The target was a DUF4375 domain-containing protein from Rhodobacterales. Its modelled binding site was a largely helical surface in the C-terminal part of the sequence, bordered by loops, including one from nearer the N terminus.

Target sequence: MDYPAICREAFALVDDIGNGAFNNEFSERGTLATTVEVAMPVLAIFRQLNPDDPNSITDAQSRLFKIASAEQGVFSRYPALAAFALGESIVVQ

Starting antibody Fv: VH: QVQLVQSGAEVKKPGSSVKVSCKASGYTSTNTVISWVRQAPGQGLEWIGGIFIKFDTANYNAKFQGRVTITVDKSTTTAYMELSSLRSEDTAVYFCARLTLLRGGFVADVWGQGTTVTVSS VL: DIQMTQSPSSLSASVGDRVTITCKASQSISNYLAWYQQKPGKAPKFLIYAASTRASGVPDRFSGSGSGTDFTLTISSLQPEDFATYFCQQLNKEPYTFGQGTKLEIK

The predicted pose of the binder on its target:
Amino acid sequence: MDYPAICREAFALVDDIGNGAFNNEFSERGTLATTVEVAMPVLAIFRQLNPDDPNSITDAQSRLFKIASAEQGVFSRYPALAAFALGESIVVQ
Amino acid sequence: QVQLVQSGAEVKKPGSSVKVSCKASGYTSTNTVISWVRQAPGQGLEWIGGIFIKFDTANYNAKFQGRVTITVDKSTTTAYMELSSLRSEDTAVYFCARLTLLRGGFVADVWGQGTTVTVSS
Amino acid sequence: DIQMTQSPSSLSASVGDRVTITCKASQSISNYLAWYQQKPGKAPKFLIYAASTRASGVPDRFSGSGSGTDFTLTISSLQPEDFATYFCQQLNKEPYTFGQGTKLEIK
């Protein structure tokens, strides 16, 4: 897995939620609810992630899995991020 | 090739706990999610929760109000579901299922045979 | 929670008939929908995922369609072994809720 691609998709997810990208698709979900439930936790994980520390990577992956399994519809649109949440190995630049 | 073999039927009193096991026989990687689903007599299916074996990370249906704990023994590829503070409405057949990632999400492609849990006063 | 409503609750049909079962989600689930077949005393059998893709080994008389909130399972020519209960399940957001089921009976 390409670590820059994973990071790009994480920030794209956060930006897309902030711009209301999932409101029409999920009809009943507001930007605020999705921001609190998905975007903020994802951002926190990546702010704490140290790609040079295998324990930091494993911790990030397990925390992302809890969000991704709860929000499969959102994460499926970000394949590199989803694969990372499922524990696929990364290649650090 | 993969089979999920569950522990045997249980008869329990209200207020007690039950722990059901689900052992993967055949090849199974730790990159596997084991899900738990129940079915009351004559009723539909209800998702309880699941566990990602690799990270020992469990997710739960909030309906069970912290009464359920899902764990895994990686060395034996056996998942466990423990349900506490049993009530008569917990009487059901409890199934485990393996989830694989297919296009567009997780899909249950292998089911255990089911474990009947009867809660009676 | 996302509610899944199946229609009809039961259906009588003859061998050779075309049958259609519908499943409606209370909010969009995109195509994150699965269909299962269950016979009495057995675990559910996986039929369809991603709304329209047949699982391995499932006969091509089973087809699924839909996206968003409205989904259908179609059996194009009913066989004796198809008399069972059918469930949909949404896999978009936890809890992964099931429809109440559709019992397909022989006429």
């Amino acid at each position: 897995m390409d670590y820059p691609a994973i990071c790009r998709e994480a920030f794209a997810l956060v930006d897309d939620i902030g711009n209301g990208a999932f409101n029409n698709e999920f009809s009943e979900r507001g930007t605020l609810a999705t921001t609190v439930e998905v975007a903020m936790p994802v951002l926190a994980i990546f702010r704490q992630l140290n790609p040079d520390d295998p324990n930091s990577i494993t911790d990030a992956q397990s925390r992302l899995f809890k969000i991704a399994s709860a929000e499969q519809g959102v994460f499926s649109r970000y394949p590199a991020l989803a694969a990372f949440a499922l524990g696929e190995s990364i290649v650090v630049q | 090739q993969v089979q999920l073999v569950q522990s045997g039927a249980e008869v329990k009193k209200p207020g007690s706990s039950v722990k059901v096991s689900c052992k993967a026989s055949g090849y199974t990687s730790t990159n596997t999610v084991i899900s738990w689903v129940r079915q009351a007599p004559g009723q539909g299916l209800e998702w309880i929760g699941g566990i990602f074996i690799k990270f020992d990370t469990a997710n739960y249906n909030a309906k069970f109000q912290g009464r359920v704990t899902i764990t895994v023994d990686k060395s034996t590829t056996t998942a466990y579901m423990e349900l506490s503070s049993l009530r008569s409405e917990d009487t059901a057949v409890y199934f485990c299922a393996r989830l694989t990632l297919l296009r567009g999400g997780f899909v249950a492609d292998v089911w255990g045979q089911g474990t009947t849990v009867t809660v009676s006063s | 929670d996302i509610q899944m409503t199946q229609s009809p609750s039961s259906l009588s049909a003859s061998v050779g008939d075309r049958v259609t079962i519908t499943c409606k989600a209370s909010q969009s689930i995109s195509n994150y929908l699965a269909w299962y077949q269950q016979k009495p005393g057995k675990a559910p059998k996986f039929l369809i995922y991603a709304a329209s893709t047949r699982a391995s080994g499932v006969p091509d008389r089973f087809s699924g369609s839909g996206s968003g909130t409205d989904f259908t399972l179609t059996i194009s020519s009913l066989q004796p072994e198809d008399f069972a209960t059918y469930f949909c399940q949404q896999l978009n957001k936890e809890p992964y809720t099931f429809g109440q089921g559709t019992k397909l009976e022989i006429k």

Binder residues carry the prefix H: for the heavy chain or L: for the light chain, and target residues have no prefix. Numbering is sequential along each chain rather than by an antibody scheme. All structures and binding effects described here were predicted by computation, and none was measured.

The starting design, which could not be placed reliably on the target, served as the first reference. Each mutant was built on the current reference and replaced it only if predicted to bind better.

## Mutant 1: H:F52

The edit of F to L at position H:52 was predicted to be beneficial. The binder now adopted a well-defined pose, with H:L52 in CDR-H2 resting against F65 and L86. A smaller aliphatic side chain probably fitted this hydrophobic patch better than a rigid ring. This mutant became the reference.

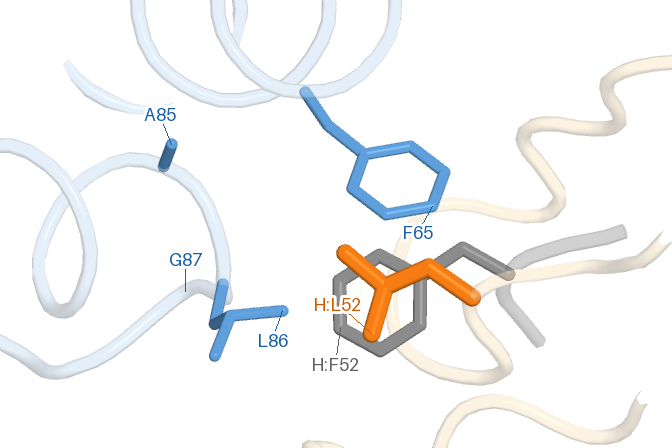
F to L at position H:52, with the old side chain in gray, the new one in orange, and target residues F65, A85, L86 and G87 in blue. Throughout, dashed lines are the polar contacts of just the one model drawn; the description keeps to bonds found in a majority of the models.

## Mutant 2: H:T57

Relative to the reference, T to M at position H:57 made the predicted interaction far weaker. The CDR-H2 threonine had hydrogen-bonded to S62 and lain against F65 and K66, whereas methionine left no reliable pose. Its longer side chain may have found no room against the helix.

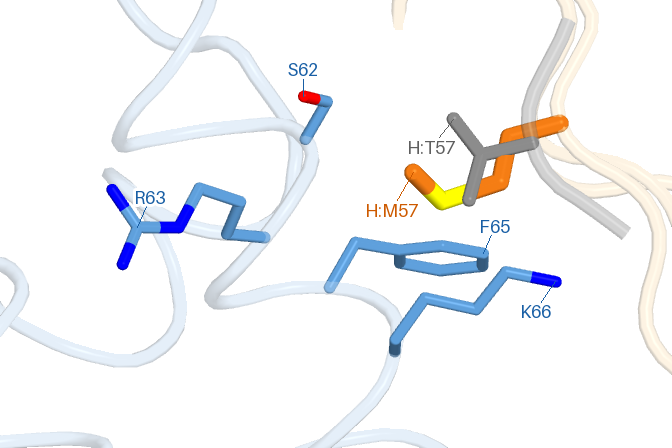
T to M at position H:57, beside target residues S62, R63, F65 and K66.

## Mutant 3: H:N31

Changing N to T at position H:31 left the computed affinity about the same. Asparagine in CDR-H1 had only grazed L86, G87 and E88. Threonine sat closer to them, and the L:L91 backbone gained a hydrogen bond to Q72, but these contacts brought no evident advantage and the edit was not kept.

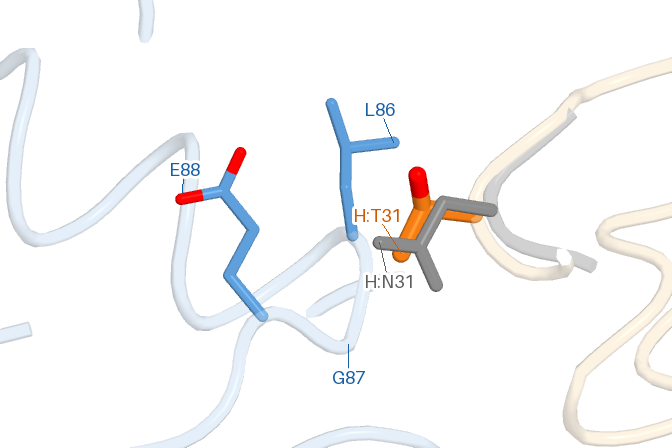
N to T at position H:31, near target residues L86, G87 and E88.

## Mutant 4: H:K54

Modelling suggested that, with K to Y at position H:54, the binder lost much of its affinity. The CDR-H2 lysine had lain along G87 and hydrogen-bonded to its backbone. With tyrosine the binder could not be placed with confidence, perhaps because a stiff ring could not follow this loop as flexible lysine did.

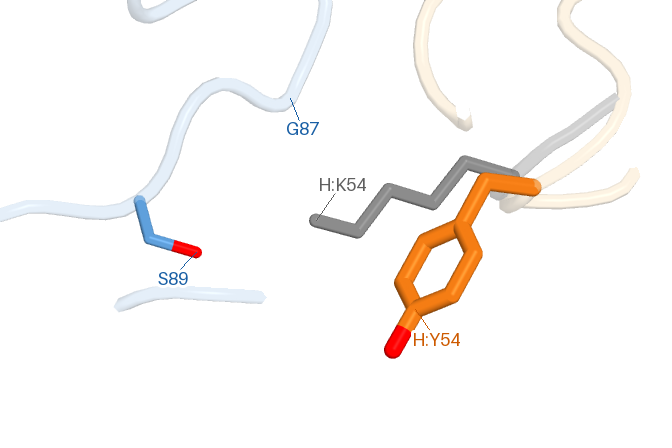
K to Y at position H:54, laid onto the earlier design's pose, with target residues G87 and S89.

## Mutant 5: L:E94

With E to A at position L:94, the binder was expected to bind better. Glutamate in CDR-L3 had touched S69 and A70 and hydrogen-bonded to S69. Alanine kept only the packing and backbone hydrogen bond with A70. Elsewhere, H:N31 gained a hydrogen bond to E88, while H:N59 lost its bond to K66, and L:Y32 and L:K93 lost packing against S76 and E71, respectively. A small, uncharged residue may have suited this close backbone approach. The edit was carried forward.

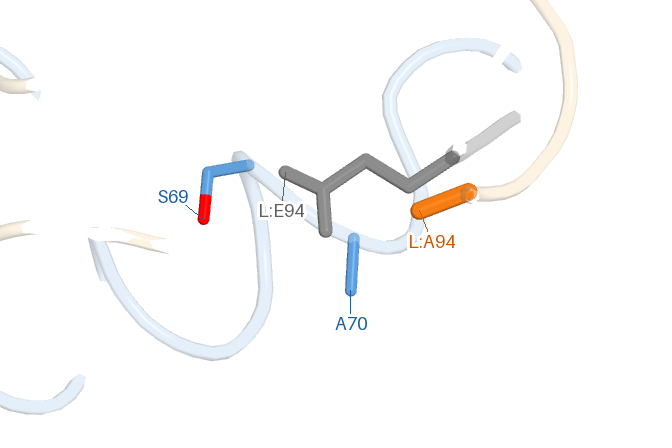
E to A at position L:94, facing target residues S69 and A70.

## Mutant 6: H:N31

The computed verdict on N to F at position H:31 was detrimental. In the current reference, asparagine hydrogen-bonded to E88, and phenylalanine exchanged that bond for packing against L86, G87 and E88. A large nonpolar ring was probably a poor neighbour for the acidic end of this loop.

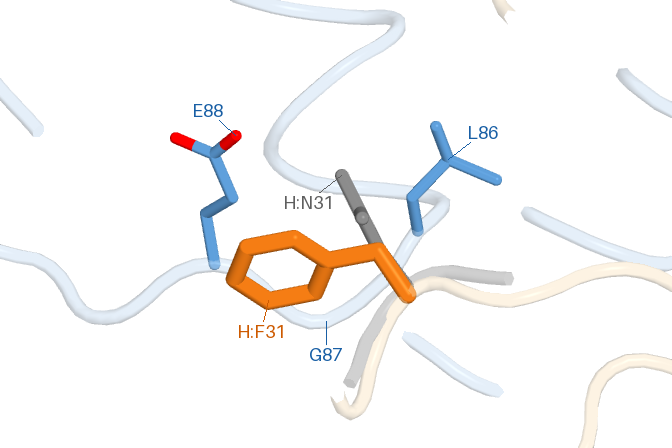
N to F at position H:31, beside target residues L86, G87 and E88.

## Mutant 7: H:F55

Compared with the reference, F to I at position H:55 weakened the modelled interaction. The CDR-H2 ring had spanned T58, Q61, S62 and G87, but isoleucine reached only Q61 and S62. A new contact between L:S28 and N24 apparently did not compensate for the lost coverage.

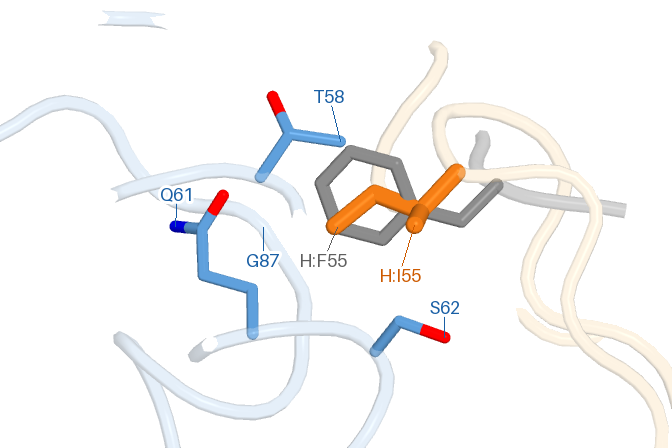
F to I at position H:55, with target residues T58, Q61, S62 and G87.

## Mutant 8: H:G105

Within CDR-H3, G to I at position H:105 increased the predicted affinity. Both residues merely brushed S76, so direct contact did not explain the gain. However, H:L101 now reached A83, H:F106 reached A82 and H:N31 reached G87, although L:Y32 lost a hydrogen bond to R77. Replacing flexible glycine may have settled the loop so that its hydrophobic neighbours packed better. This mutant became the reference.

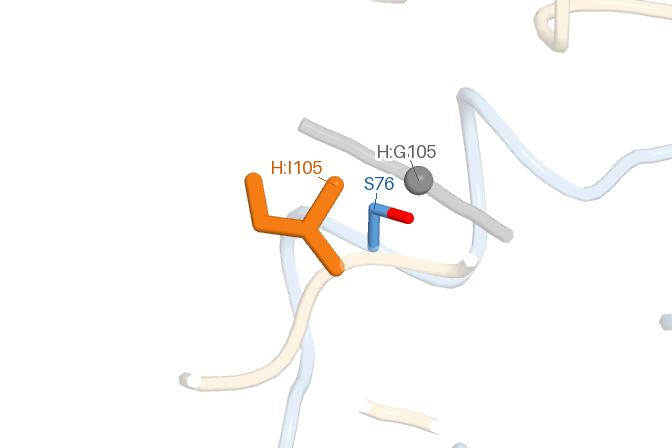
G to I at position H:105, near target residue S76.

## Mutant 9: L:S28

The model suggested that the binder roughly retained its affinity after S to T at position L:28. Serine in CDR-L1 had contacted E25. Threonine also touched N24, and L:K93 regained contact with E71. Either small hydroxyl side chain seemed acceptable, and the reference was unchanged.

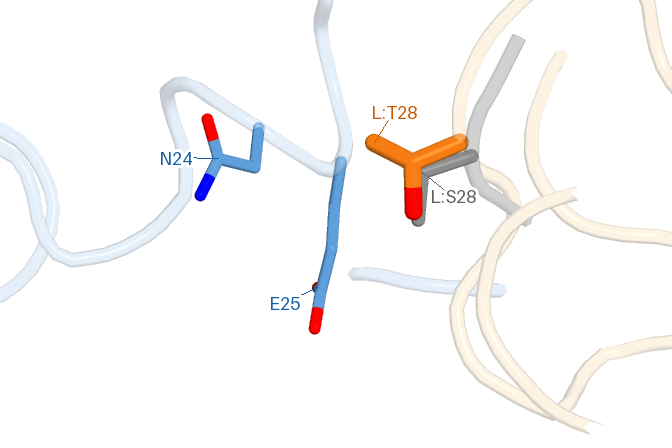
S to T at position L:28, beside target residues N24 and E25.

## Mutant 10: H:N31

With N to D at position H:31, the binder was predicted to bind less well. Asparagine had rested against L86 and G87, whereas aspartate scarcely reached L86. H:N59 also lost packing against S69, while L:K93 gained contact with E71. Repulsion from nearby E88 was a plausible cause, since the edit added negative charge with little change in size.

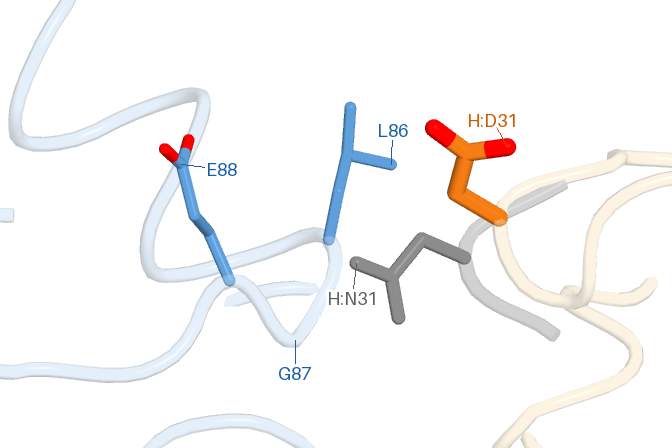
N to D at position H:31, facing target residues L86, G87 and E88.

## Mutant 11: L:K93

The edit of K to F at position L:93 was computed to be unfavorable. The CDR-L3 lysine had sat near the like-charged R29, and phenylalanine instead packed against R29 and E71. L:Y32 gained a hydrogen bond to S76, but packing was lost between H:N59 and S69, H:L101 and A83, and H:F106 and A82. These heavy-chain losses may have outweighed any relief of charge repulsion.

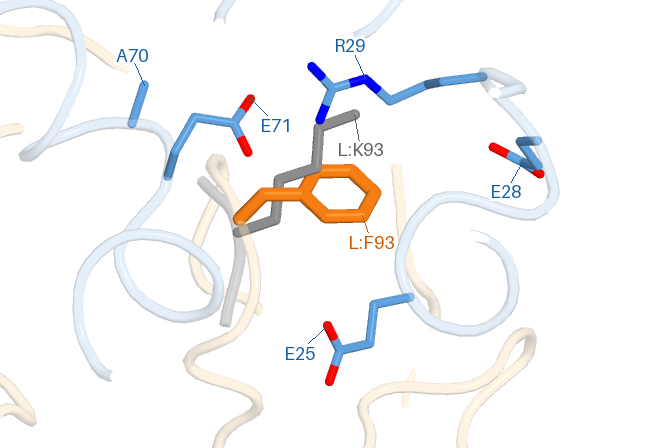
K to F at position L:93, among target residues E25, E28, R29, A70 and E71.

## Mutant 12: H:F55

Against the reference, F to Q at position H:55 gave a weaker predicted interaction. Glutamine only skimmed T58, Q61, S62 and G87, which phenylalanine had covered closely. A flexible polar side chain apparently could not replace the flat face of the ring.

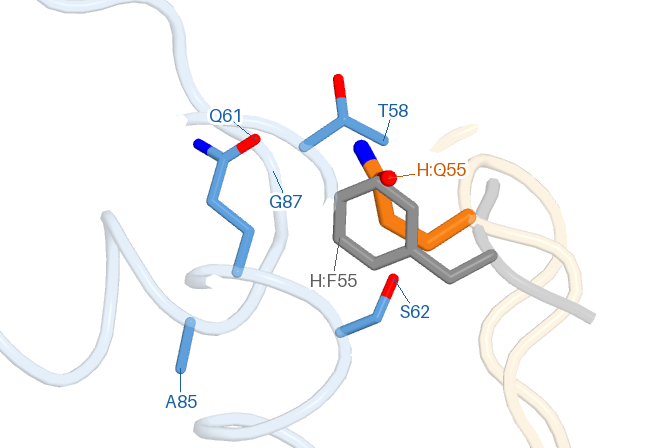
F to Q at position H:55, near target residues T58, Q61, S62 and G87.

## Mutant 13: H:F55

Changing F to Y at position H:55 decreased the computed affinity. Tyrosine kept the packing against T58, Q61 and S62 and added a hydrogen bond to Q61, but it lost G87, and H:N59 no longer packed against S69. As with isoleucine and glutamine, the cost may have come from failing to bridge the helix and the G87 loop.

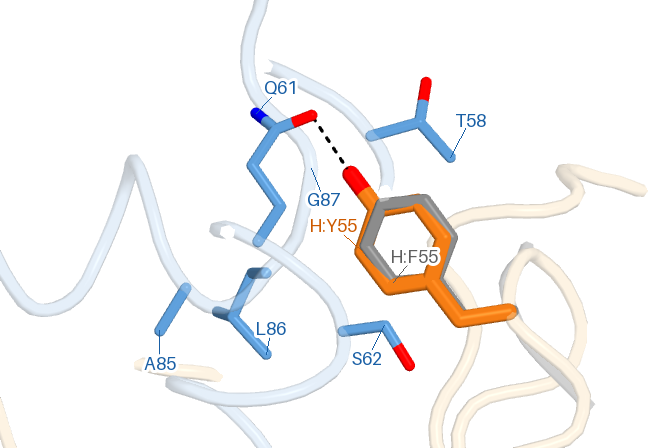
F to Y at position H:55, with target residues T58, Q61, S62 and G87.

## Mutant 14: L:A94

Modelling indicated a large loss of affinity upon A to I at position L:94. The packing and backbone bond with A70 persisted, and hydrogen bonds appeared from H:N59 to the K66 backbone, the H:F106 backbone to Q72, and L:Y32 to S76. Yet H:L101 withdrew from A82 and A83, and H:N59 lost packing against S69. Since glutamate had also fared worse than alanine, extra bulk here may have disturbed the seating of the binder.

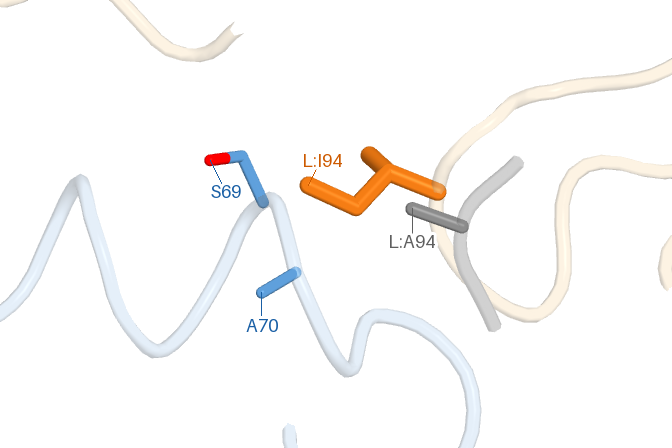
A to I at position L:94, beside target residues S69 and A70.

## Mutant 15: H:T57

With T to V at position H:57, the binder was expected to bind about equally well. Valine gave up the hydrogen bond to S62 but nestled against S62, F65 and K66. H:N59 gained a bond to the S69 backbone, and L:K93 touched E71. Set beside the methionine result, this suggested that a compact, branched shape mattered more than the hydroxyl. The reference kept threonine.

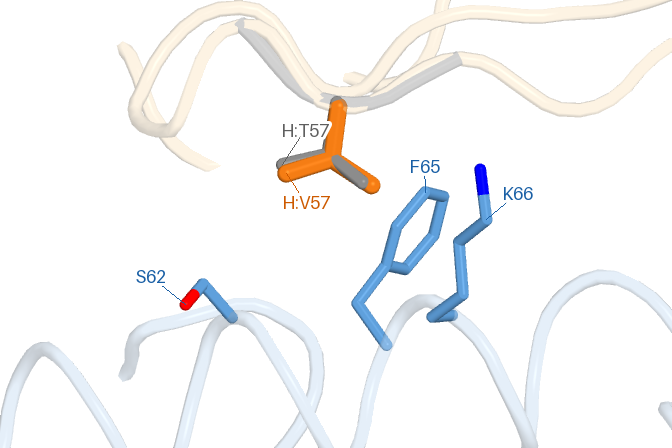
T to V at position H:57, facing target residues S62, F65 and K66.

## Mutant 16: H:F106

The edit of F to P at position H:106 was predicted to be severely detrimental. Phenylalanine had pressed against Q72, A82 and L86, and with proline no dependable pose remained. Loss of the aromatic surface, a newly constrained CDR-H3 backbone, or both could have been responsible.

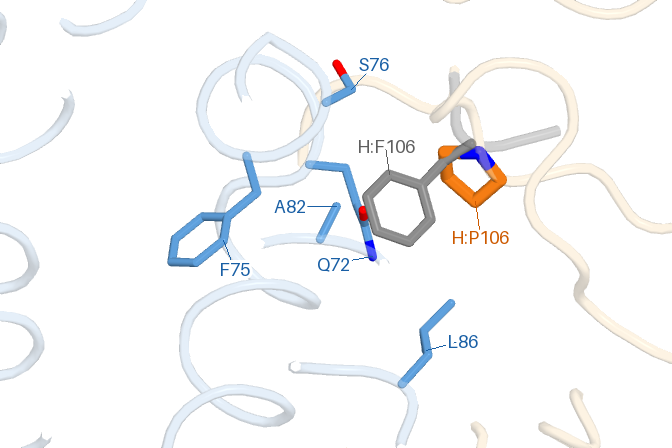
F to P at position H:106, among target residues Q72, F75, S76, A82 and L86.

## Mutant 17: L:N92

Relative to the reference, N to S at position L:92 made the modelled interaction much weaker. This CDR-L3 position kept its backbone hydrogen bonds with Q72 and G73, so its own contacts did not explain the drop. Elsewhere, L:Y96 lost its bond to the E71 backbone, and H:N59 and H:F106 lost packing against S69 and A82, respectively. New bonds from the H:F106 backbone to Q72 and from L:Y32 to S76 apparently did not compensate.

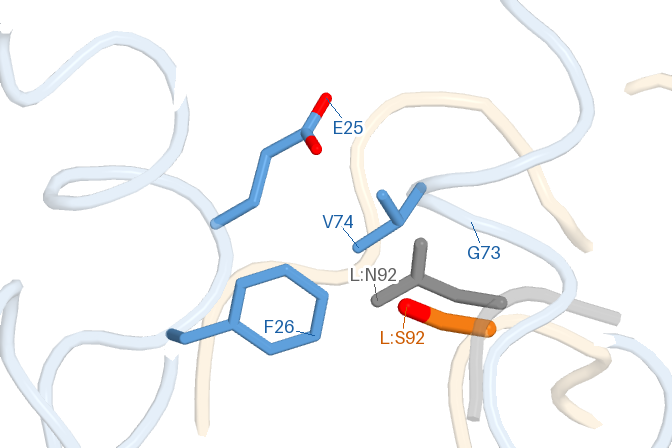
N to S at position L:92, near target residues E25, F26, G73 and V74.

## Mutant 18: L:N92

Changing N to Y at position L:92 lowered the predicted affinity. Tyrosine preserved the backbone bonds and added packing against G73. L:Q27 reached S27, and the backbones of H:F106 and L:S28 bonded to Q72 and N24, respectively. However, H:L101 lost A82 and A83, and H:N59 lost packing against S69. Both a smaller and a larger residue thus seemed to unsettle the heavy chain's fit.

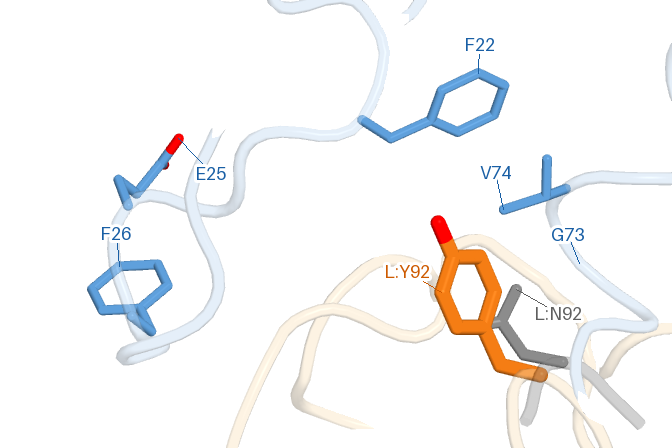
N to Y at position L:92, with target residues F22, E25, F26, G73 and V74.

## The resulting interface

The best design overall was mutant 8, which combined F to L at position H:52, E to A at position L:94 and G to I at position H:105. Its interface was modelled with confidence, and it was predicted to bind far better than the starting design.

Final sequence: VH: QVQLVQSGAEVKKPGSSVKVSCKASGYTSTNTVISWVRQAPGQGLEWIGGILIKFDTANYNAKFQGRVTITVDKSTTTAYMELSSLRSEDTAVYFCARLTLLRGIFVADVWGQGTTVTVSS VL: DIQMTQSPSSLSASVGDRVTITCKASQSISNYLAWYQQKPGKAPKFLIYAASTRASGVPDRFSGSGSGTDFTLTISSLQPEDFATYFCQQLNKAPYTFGQGTKLEIK

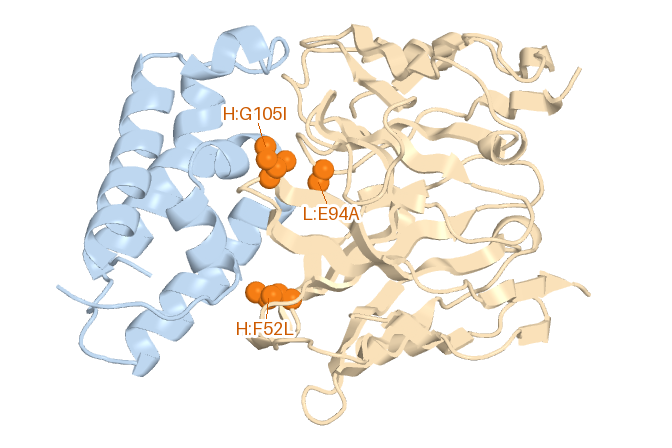
The whole final complex, with the target in pale blue, the binder in pale orange, and side chains that differ from the start as orange spheres.

In the heavy chain, the predictions favored closely fitted hydrophobic packing: leucine at H:52 against F65 and L86, phenylalanine at H:55 between the helix and G87, and H:L101 and H:F106 over A82 and L86. Isoleucine at H:105 appeared to help indirectly. Around this core, they favored lysine at H:54, compact threonine or valine at H:57, and a small, neutral polar residue at H:31.

In the light chain, they favored hydrogen bonding to the target backbone from S69 to G73, carried by asparagine at L:92, a small alanine at L:94, and the untested tyrosines L:Y32 and L:Y96. Lysine was preferred to phenylalanine at L:93, while L:28 accepted serine or threonine.

The predictions argued most strongly against a long side chain at H:57, tyrosine at H:54, proline at H:106, serine at L:92 and bulk at L:94, and also against a negative charge or large ring at H:31. Added hydrogen bonds were a poor guide to predicted affinity, especially when they came at the expense of CDR-H3 packing against A82 and A83.